# Changing a nanobody against a Suppressor of fused-like protein

The surface this nanobody covered had two parts: one face of a helix, and a neighbouring strand that ran out into a long loop. The helix mixed charged side chains with small or greasy ones, while the strand and loop offered hydrophobic residues and exposed backbone. The target was a Suppressor of fused-like domain-containing protein from Actinomycetes.

Target sequence: MTEQALDEHLTRFLGQGRRVTDVGGVEIWRHERPEYVTFATHGLSSQPITAVYPQELVCSVEHGQDGAALHLVRATLEIVEENRRGVVNNQVIRNNQPLLADTDITGVLVGGHPYLDDFDVIFGADRKVLVELMTLIPLTSGEVARSTSTGVDALLDHLEDTDPPLLNVQRTSAT

Starting nanobody: QVQLVESGGGLVQPGRSLRLSCAASGYDSSTHFTAWYRQAPGKQRELVASIFRDGFKDYADSVKGRFTISRDNGKNTVYLQMNSLKPEDTAVYYCNVIFGDYWGQGTQVTVSS

A model of the two together, with the target as the first chain:
């Protein structure tokens, strides 16, 4: 059953979880590791949305930034449900103004989890993709601007080269 | 096409209240993530309050407990109730849909003795 496989996978990689809210039949759960906290959707993969694979949304942030992660998951879930279309890898969702209060975060990068190996895909018994975990990475104004001016591939190379604290929504733009 | 029109600003003394309105046309605001922003002269525009489609609300720390965002779906309008106003709340206030680019002229709020 997809729900049980999802729960086991999220617990294994993200730690013990608890449900914190429900948005239109999609649950949002909080998972805690020693290193960070993660908010993940449960049930988006069962919704009638157009996507390459059934997907769930994930956002990890530093401890104490729970509200930011929840905010980003909610905001992205609203777009997905409004459009009836899932997010895709290497997508940058731009706001061009603060997306999170009291931060320089103005957009979101969608991709694989920056700090977990073997996390992003859950396989079924037949080795087919059962669920894809789409991680939301908060982007600063400078990073959003870079994605616009040089493209997403150049942004990804820049992030790999500079290794900023991607889970810290209070980070300033690295130039 | 979406148009957002802000109103309700004015000059008030500290400690007083104002209610701002964001009237939307072209879209039903009940289906969009709507936020209030403000911009003081020489400063960057900052997020003040937001309301999600499901009615969940979020606020900047500087306004928590004083400001309340709300929505009237029947009037296609989002409101910002601003209580206990302070001089540092002086700014032009704008509304927008999150991930949208439908900036209007804004409404001036001036809090001064």
């Amino acid at each position: 059953m997809t729900e049980q496989a999802l729960d086991e996978h999220l617990t294994r990689f993200l730690g013990q979880g608890r449900r914190v809210t429900d948005v239109g039949g999609v649950e949002i759960w909080r998972h805690e590791r020693p290193e960070y906290v993660t908010f993940a959707t449960h049930g988006l993969s069962s919704q009638p949305i157009t996507a390459v694979y059934p997907q769930e949304l994930v956002c990890s942030v530093e401890h104490g930034q729970d509200g930011a992660a929840l905010h980003l998951v909610r905001a992205t879930l609203e777009i997905v449900e409004e459009n009836r279309r899932g997010v895709v890898n290497n997508q940058v969702i731009r706001n061009n103004q603060p997306l999170l209060a009291d931060t320089d975060i103005t957009g979101v990068l969608v991709g694989g989890h920056p700090y977990l190996d073997d996390f992003d895909v859950i396989f079924g018994a037949d080795r087919k993709v059962l669920v894809e975990l789409m991680t939301l990475i908060p982007l600063t104004s400078g990073e959003v601007a870079r994605s616009t001016s040089t493209g997403v591939d150049a942004l990804l190379d820049h992030l790999e080269d500079t290794d900023p604290p991607l889970l810290n929504v209070q980070r300033t733009s690295a130039t | 096409q979406v148009q957002l029109v802000e109103s309700g600003g004015g000059l008030v003394q500290p400690g007083r209240s104002l209610r701002l309105s964001c009237a939307a046309s072209g879209y039903d605001s009940s289906t969009h993530f709507t936020a209030w922003y403000r911009q003081a002269p020489g400063k960057q525009r900052e997020l003040v309050a937001s309301i999600f489609r499901d009615g969940f609300k979020d606020y900047a720390d500087s306004v928590k407990g004083r400001f309340t965002i709300s929505r009237d779906n029947g009037k296609n309008t989002v409101y910002l109730q601003m209580n206990s106003l302070k001089p540092e709340d002086t700014a032009v206030y704008y509304c927008n849909v999150i991930f949208g680019d439908y900036w209007g002229q804004g409404t001036q709020v001036t809090v001064s003795s």

Every structure and outcome here was computed, so the verdicts describe modelled interfaces that no experiment has checked. Residues are numbered sequentially along each chain, without an antibody numbering scheme.

On the target, the helix presented His71, Arg74, Ala75, Glu78, Ile79 and Glu82. The strand supplied Ile93 and Arg94, and the loop ran from Asn95 to Asp102. The nanobody's CDR1 and CDR2 faced the helix, its framework lay along the loop, and Phe99 of its CDR3 sat between the two parts. Each variant was made from the best design so far and compared with it.

## F33I/I98Y

Changing CDR1's Phe33 to isoleucine and CDR3's Ile98 to tyrosine gave a better predicted binder. Ile98 had only grazed the target's Asn95 and Leu99. The longer tyrosine lay against His71, Ala75 and Leu99, and hydrogen bonded to both His71 and the Leu99 backbone, bridging the helix and the loop.

At position 33, isoleucine kept the contact with Ala75 but traded His71 for Glu78. The nanobody's Arg53 also gained a salt bridge to Glu78. The tyrosine's new bonds were an appealing explanation, but the changes came together and neither could claim the credit. Both were carried forward.

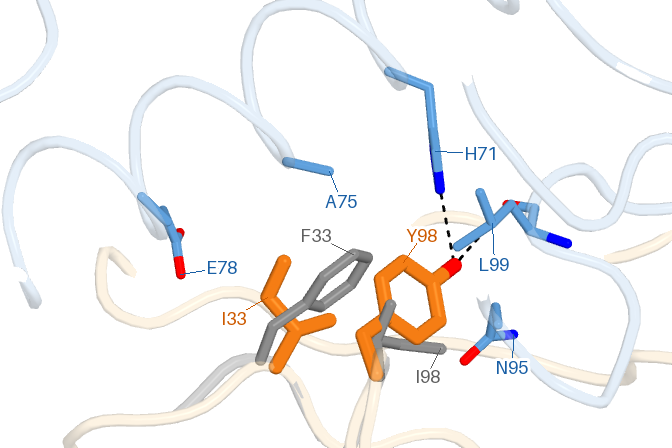
F33I and I98Y beside the target's His71, Ala75, Glu78, Asn95 and Leu99, with old side chains in gray, new ones in orange and target residues in blue. The close-ups each come from a single predicted structure, whose polar contacts are dashed; some don't hold up in repeat predictions, and the text doesn't count them.

## Y98F

With phenylalanine in place of Tyr98, the design ranked worse. The ring still touched the target's His71 and Leu99, but the hydrogen bonds and the Ala75 contact were gone, and the nanobody's Asp58 lost its hold on His71 too. Since these side chains differ only by a hydroxyl, that group appeared to anchor the ring. Tyrosine stayed.

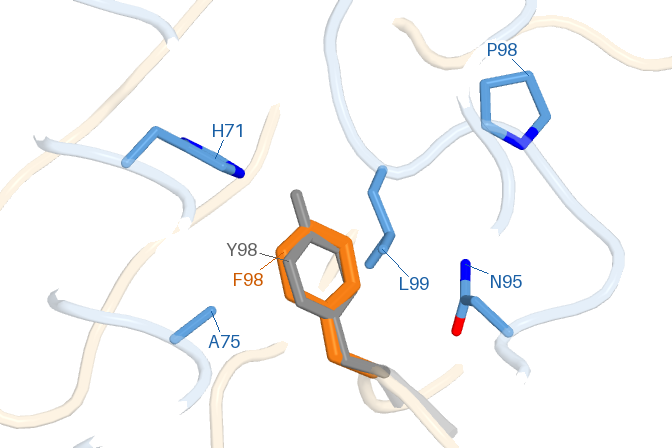
Y98F with the target's His71, Ala75, Asn95, Pro98 and Leu99.

## F52I

F52I, in CDR2, made a far poorer predicted binder. Phe52 had spread across the target's His71, Arg74, Ala75 and Glu78, whereas isoleucine reached only Arg74. Asp58 again came away from His71, and new contacts elsewhere, including the nanobody's His32 with Glu82, did not compensate. A flat ring can cover the carbon-rich stems of charged residues, which probably suited this helix better than a short, branched chain.

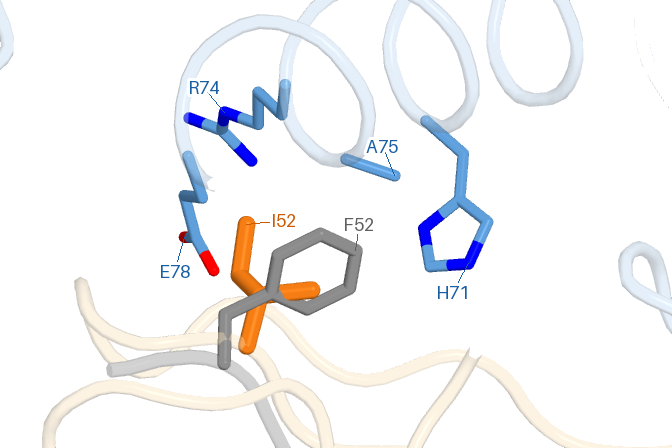
F52I against the target's His71, Arg74, Ala75 and Glu78.

## R53S/Y98W

Pairing serine at CDR2 position 53 with tryptophan at 98 produced a variant that ranked far worse. Serine kept Arg53's backbone hydrogen bond to the target's Glu78 and replaced the salt bridge with a side-chain hydrogen bond. Tryptophan rested on Ala75, Asn95 and Leu99, but made none of tyrosine's hydrogen bonds and no longer met His71. This variant alone could not show which change was responsible.

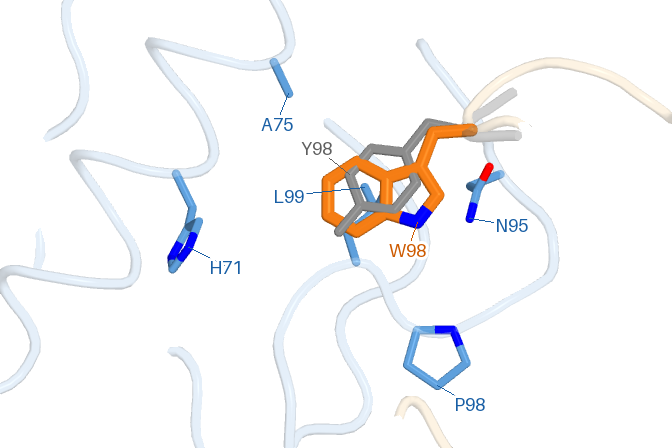
Y98W among the target's His71, Ala75, Asn95, Pro98 and Leu99.

## D58E/Y98G

The variant with glutamate for CDR2's Asp58 and glycine for Tyr98 was a much poorer predicted binder. It could not be placed reliably on the target, so there were no new contacts to read. Both original residues had hydrogen bonded to the target's His71. Lengthening one and removing the other's side chain may have left that end of the helix unsupported.

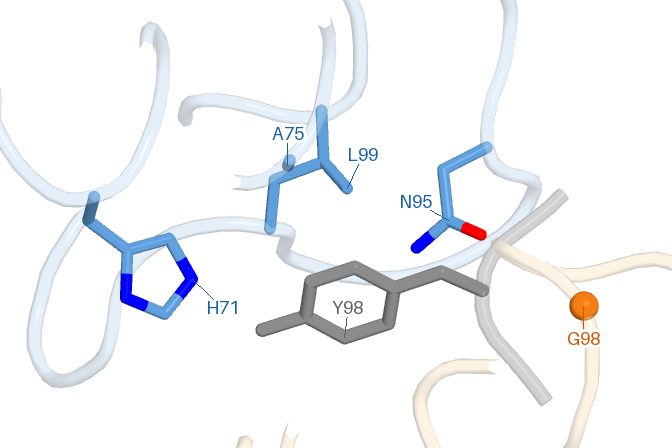
Y98G, laid onto the earlier design's pose, with the target's His71, Ala75, Asn95 and Leu99.

## G100R

Arginine in place of CDR3's Gly100 ranked better. The glycine had made no consistent contact, while the arginine formed a salt bridge with the target's Glu82. The nanobody's Phe99 also picked up Ala75, although Arg53 lost its side-chain contacts with Glu78. The likely gain came from putting a long, positive side chain at an unused position within reach of an acid. This became the best design so far.

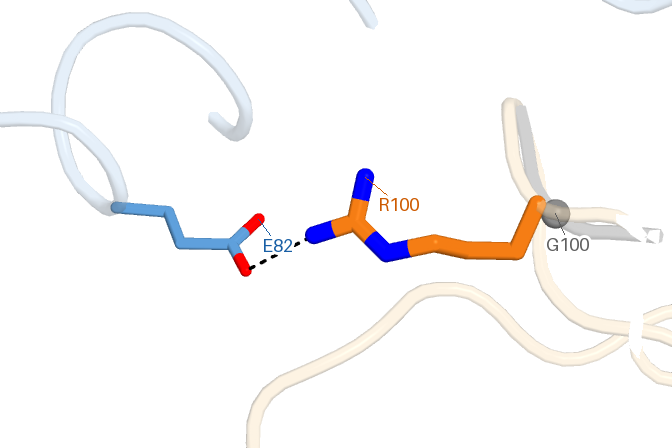
G100R and the target's Glu82.

## D58Y/F99L

Tyrosine at 58 together with leucine at 99 ranked far worse. Tyr58 touched the target's His71, Leu100 and Ala101 and bonded to the Ala101 backbone, but lacked aspartate's hydrogen bond to His71. The nanobody's Tyr98 lost its bond to that histidine as well, although Ser50 gained one.

Leu99 of the nanobody kept most of phenylalanine's neighbours but lost Ala75 and the backbone hydrogen bond to Asn95. Either change could have done the damage, and the new contacts did not offset it.

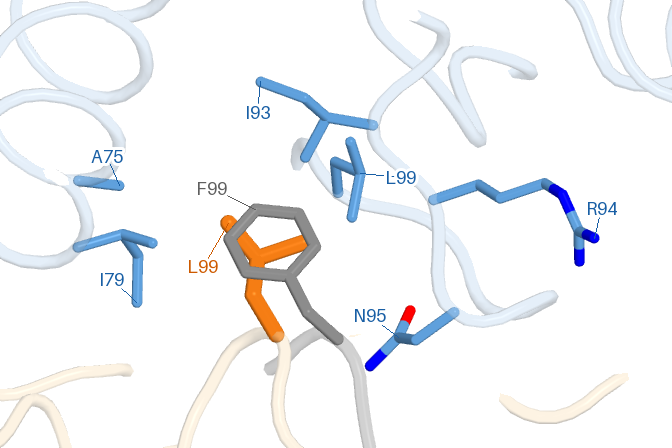
F99L with the target's Ala75, Ile79, Ile93, Arg94, Asn95 and Leu99.

## Y98V

Valine at position 98 gave a far poorer predicted binder. Much like the original isoleucine, it only brushed the target's Asn95 and Leu99. Tyrosine's hydrogen bonds and its contacts with His71 and Ala75 all disappeared. A small hydrophobic side chain seemed unable to span the gap to the helix.

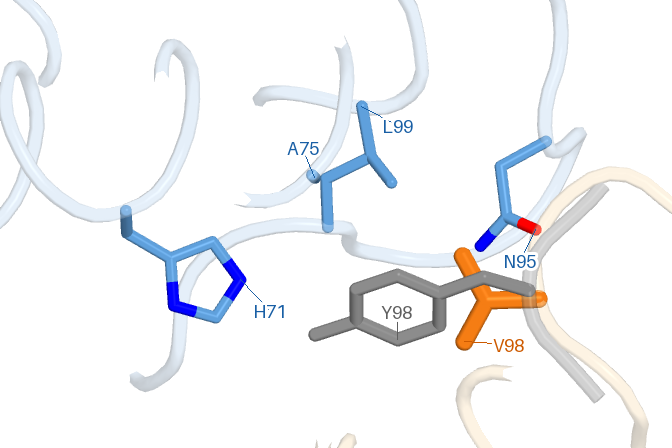
Y98V near the target's His71, Ala75, Asn95 and Leu99.

## D58L

On its own, D58L ranked much worse. Leucine still touched the target's His71 but could not hydrogen bond to it, and the framework's Leu47 slipped off the target's Pro98. Leucine and aspartate have similar branched shapes, so the result suggested that the carboxylate mattered more than simply occupying the space.

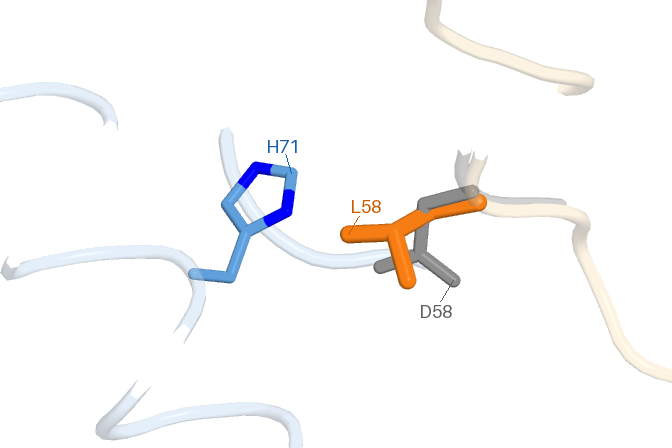
D58L beside the target's His71.

## Y98D

Swapping Tyr98 for aspartate left a far poorer predicted binder, with no dependable position on the target. Any explanation was therefore tentative. Aspartate can accept hydrogen bonds, but it is much shorter than tyrosine and would put a charge where the ring had met the target's Ala75 and Leu99. Polarity alone did not appear to be enough.

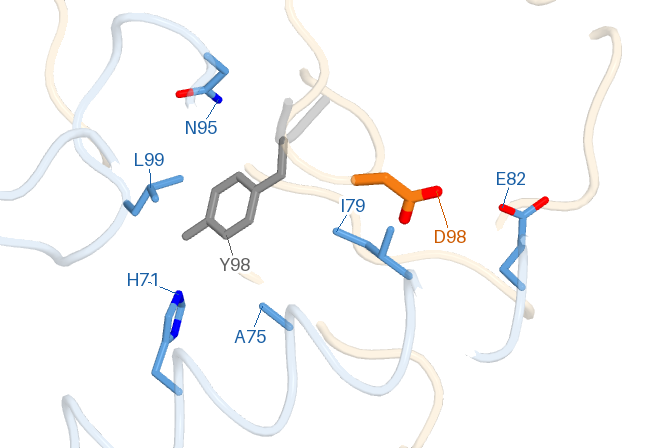
Y98D with the target's His71, Ala75, Ile79, Glu82, Asn95 and Leu99.

## F52I/F99Y

Combined, F52I and F99Y ranked far worse. Ile52 reached the target's His71 and Arg74 but missed Ala75 and Glu78, and the nanobody's Asp58 moved from His71 to the Ala101 backbone. Tyr99 kept most of phenylalanine's contacts, including the backbone bond to Asn95, while exchanging Ala75 for Arg94. Because F52I had already been costly alone, the result said little about tyrosine at 99.

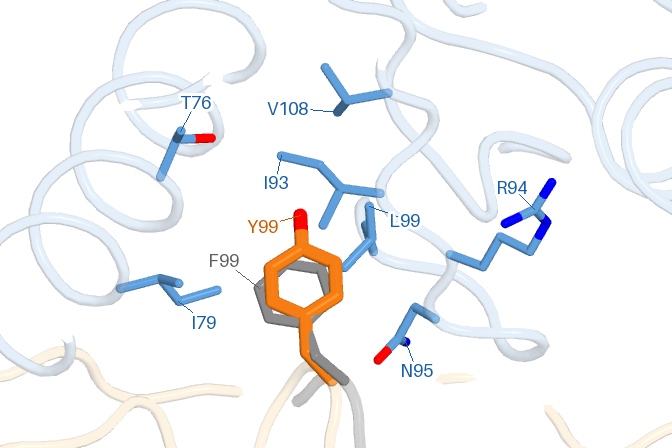
F99Y among the target's Thr76, Ile79, Ile93, Arg94, Asn95, Leu99 and Val108.

## F99H

Histidine at position 99 made for a much poorer predicted binder. It kept the backbone bond to the target's Asn95, still touched Ile79, Ile93 and Leu99, and even added a hydrogen bond to the Arg94 backbone. However, it no longer rested against Ala75 or Asn95. The pocket was largely hydrophobic, and burying a smaller, polar ring there probably cost more than the new bond returned.

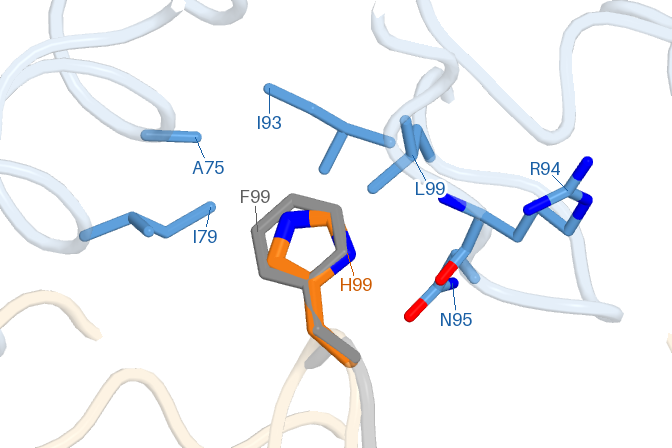
F99H with the target's Ala75, Ile79, Ile93, Arg94, Asn95 and Leu99.

## R53S

Made alone, R53S ranked better. Since the arrival of Arg100, the nanobody's Arg53 had held the target's Glu78 only through its backbone. Serine preserved that bond and added one from its hydroxyl. A short side chain with a partner plausibly served better than a long, flexible one that had lost its salt bridge. The serine was carried forward.

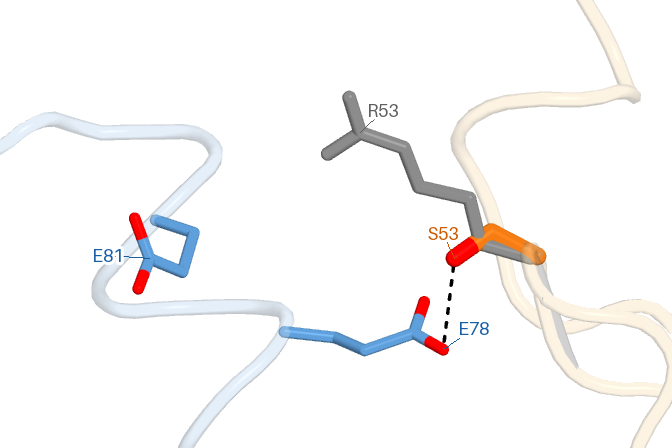
R53S beside the target's Glu78 and Glu81.

## Y98W

Tryptophan at 98, this time as the only change, ranked far worse. As before, it lay against the target's Ala75, Asn95 and Leu99, with no contact to His71 and no bond to the Leu99 backbone. Its larger ring apparently could not put a polar group where tyrosine did. Together with the R53S result, this pointed to tryptophan as the likely problem in the earlier R53S/Y98W pair.

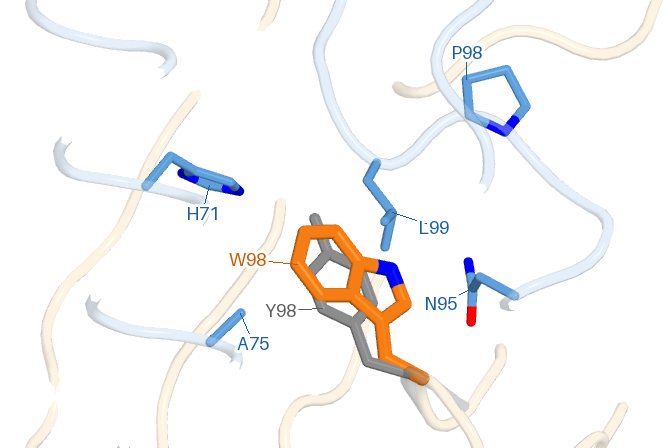
Y98W with the target's His71, Ala75, Asn95, Pro98 and Leu99.

## F56I

Replacing CDR2's Phe56 with isoleucine yielded a poorer predicted binder. Both side chains leaned on the target's Arg74, so the contacts did not explain the difference. One possibility was that an aromatic ring interacted favorably with arginine's positive charge, as isoleucine cannot. Phenylalanine was retained.

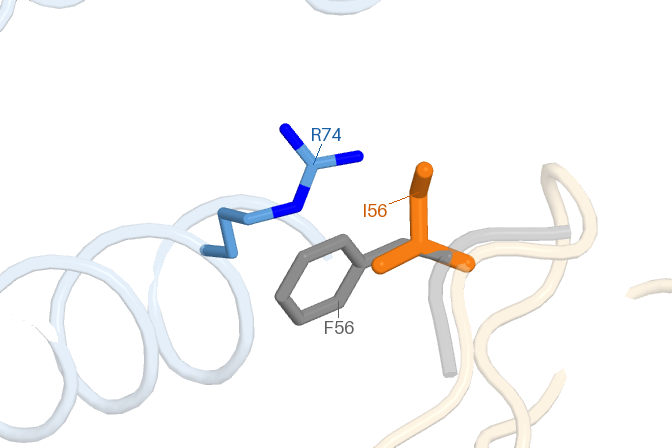
F56I next to the target's Arg74.

## H32K

H32K, in CDR1, ranked about the same. His32 had come to rest against the target's Glu82 and hydrogen bond to it, and lysine turned that bond into a salt bridge. With the nanobody's Arg100 already paired to the same glutamate, another positive charge may have had little to add. Histidine stayed.

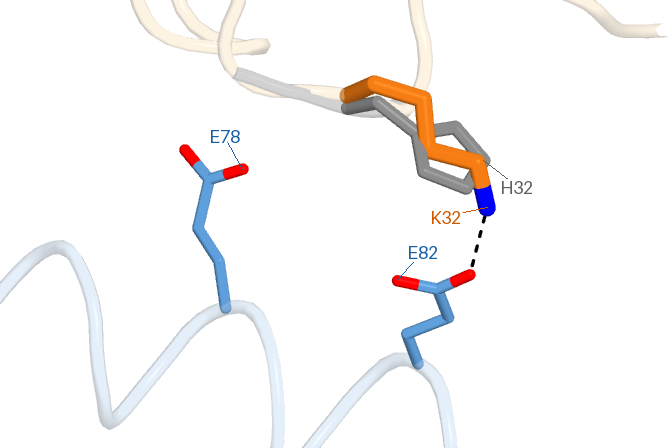
H32K near the target's Glu78 and Glu82.

## Y59F/F99L

Phenylalanine at CDR2 position 59 plus leucine at 99 gave a far poorer predicted binder. Position 59 only skimmed the target's Ala101 with either side chain. Leucine kept the backbone bond to Asn95 this time but again missed Ala75, and the framework's Tyr37 and Leu47 no longer pressed against the target's Pro98. An underfilled pocket at 99 was a reasonable suspect, though leucine was never tried alone.

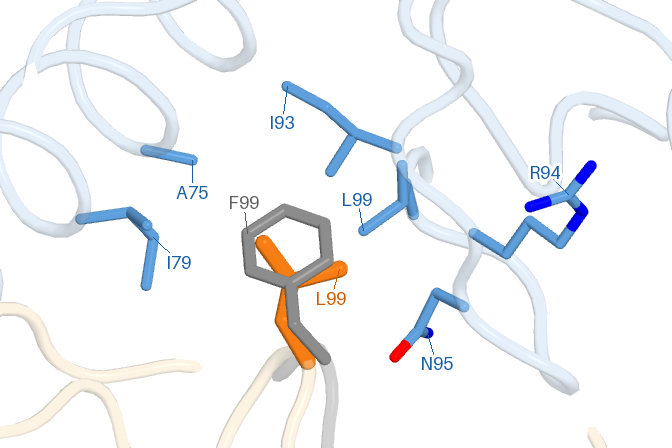
F99L among the target's Ala75, Ile79, Ile93, Arg94, Asn95 and Leu99.

## The resulting design

The best design overall carried F33I/R53S/I98Y/G100R. It was a far better predicted binder than the starting nanobody, and its interface was modelled with confidence.

Final nanobody: QVQLVESGGGLVQPGRSLRLSCAASGYDSSTHITAWYRQAPGKQRELVASIFSDGFKDYADSVKGRFTISRDNGKNTVYLQMNSLKPEDTAVYYCNVYFRDYWGQGTQVTVSS

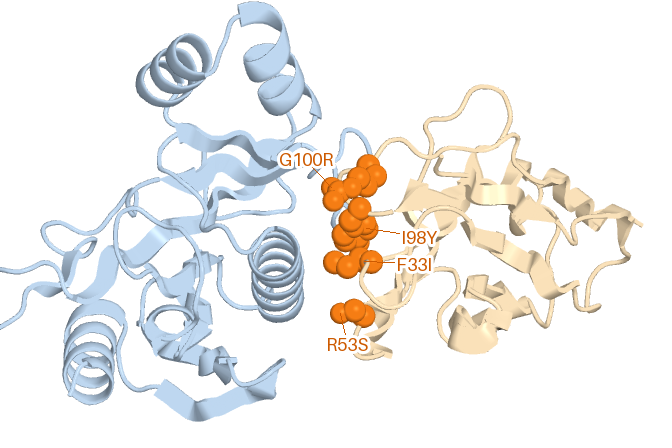
The whole final complex, with the target in pale blue, the nanobody in pale orange and side chains that differ from the start as orange spheres.

## What this target wants from a binder

The predictions favored two aromatic residues side by side in CDR3. Position 98 needed tyrosine, whose ring and hydroxyl linked the target's His71 to its Leu99. Position 99 did best with phenylalanine, in the hydrophobic pocket formed by the target's Ala75, Ile79, Ile93 and Leu99.

Along the helix, they favored phenylalanines at 52 and 56 over the target's Arg74, and aspartate at 58 bonding to His71. The helix's acids were well served by serine at 53 for Glu78 and arginine at 100 for Glu82, with histidine or lysine about equally suitable at 32. Ile33 was compatible but never tested alone, and the framework contacts with the target's loop, from Tyr37, Leu47, Asp61 and Trp103, were never directly varied.

The changes to avoid, according to these predictions, were replacing Tyr98 even with another aromatic, putting histidine's polar ring into the pocket at 99, trading the CDR2 rings for isoleucine, and giving up the hydrogen bond from position 58 to the target's His71.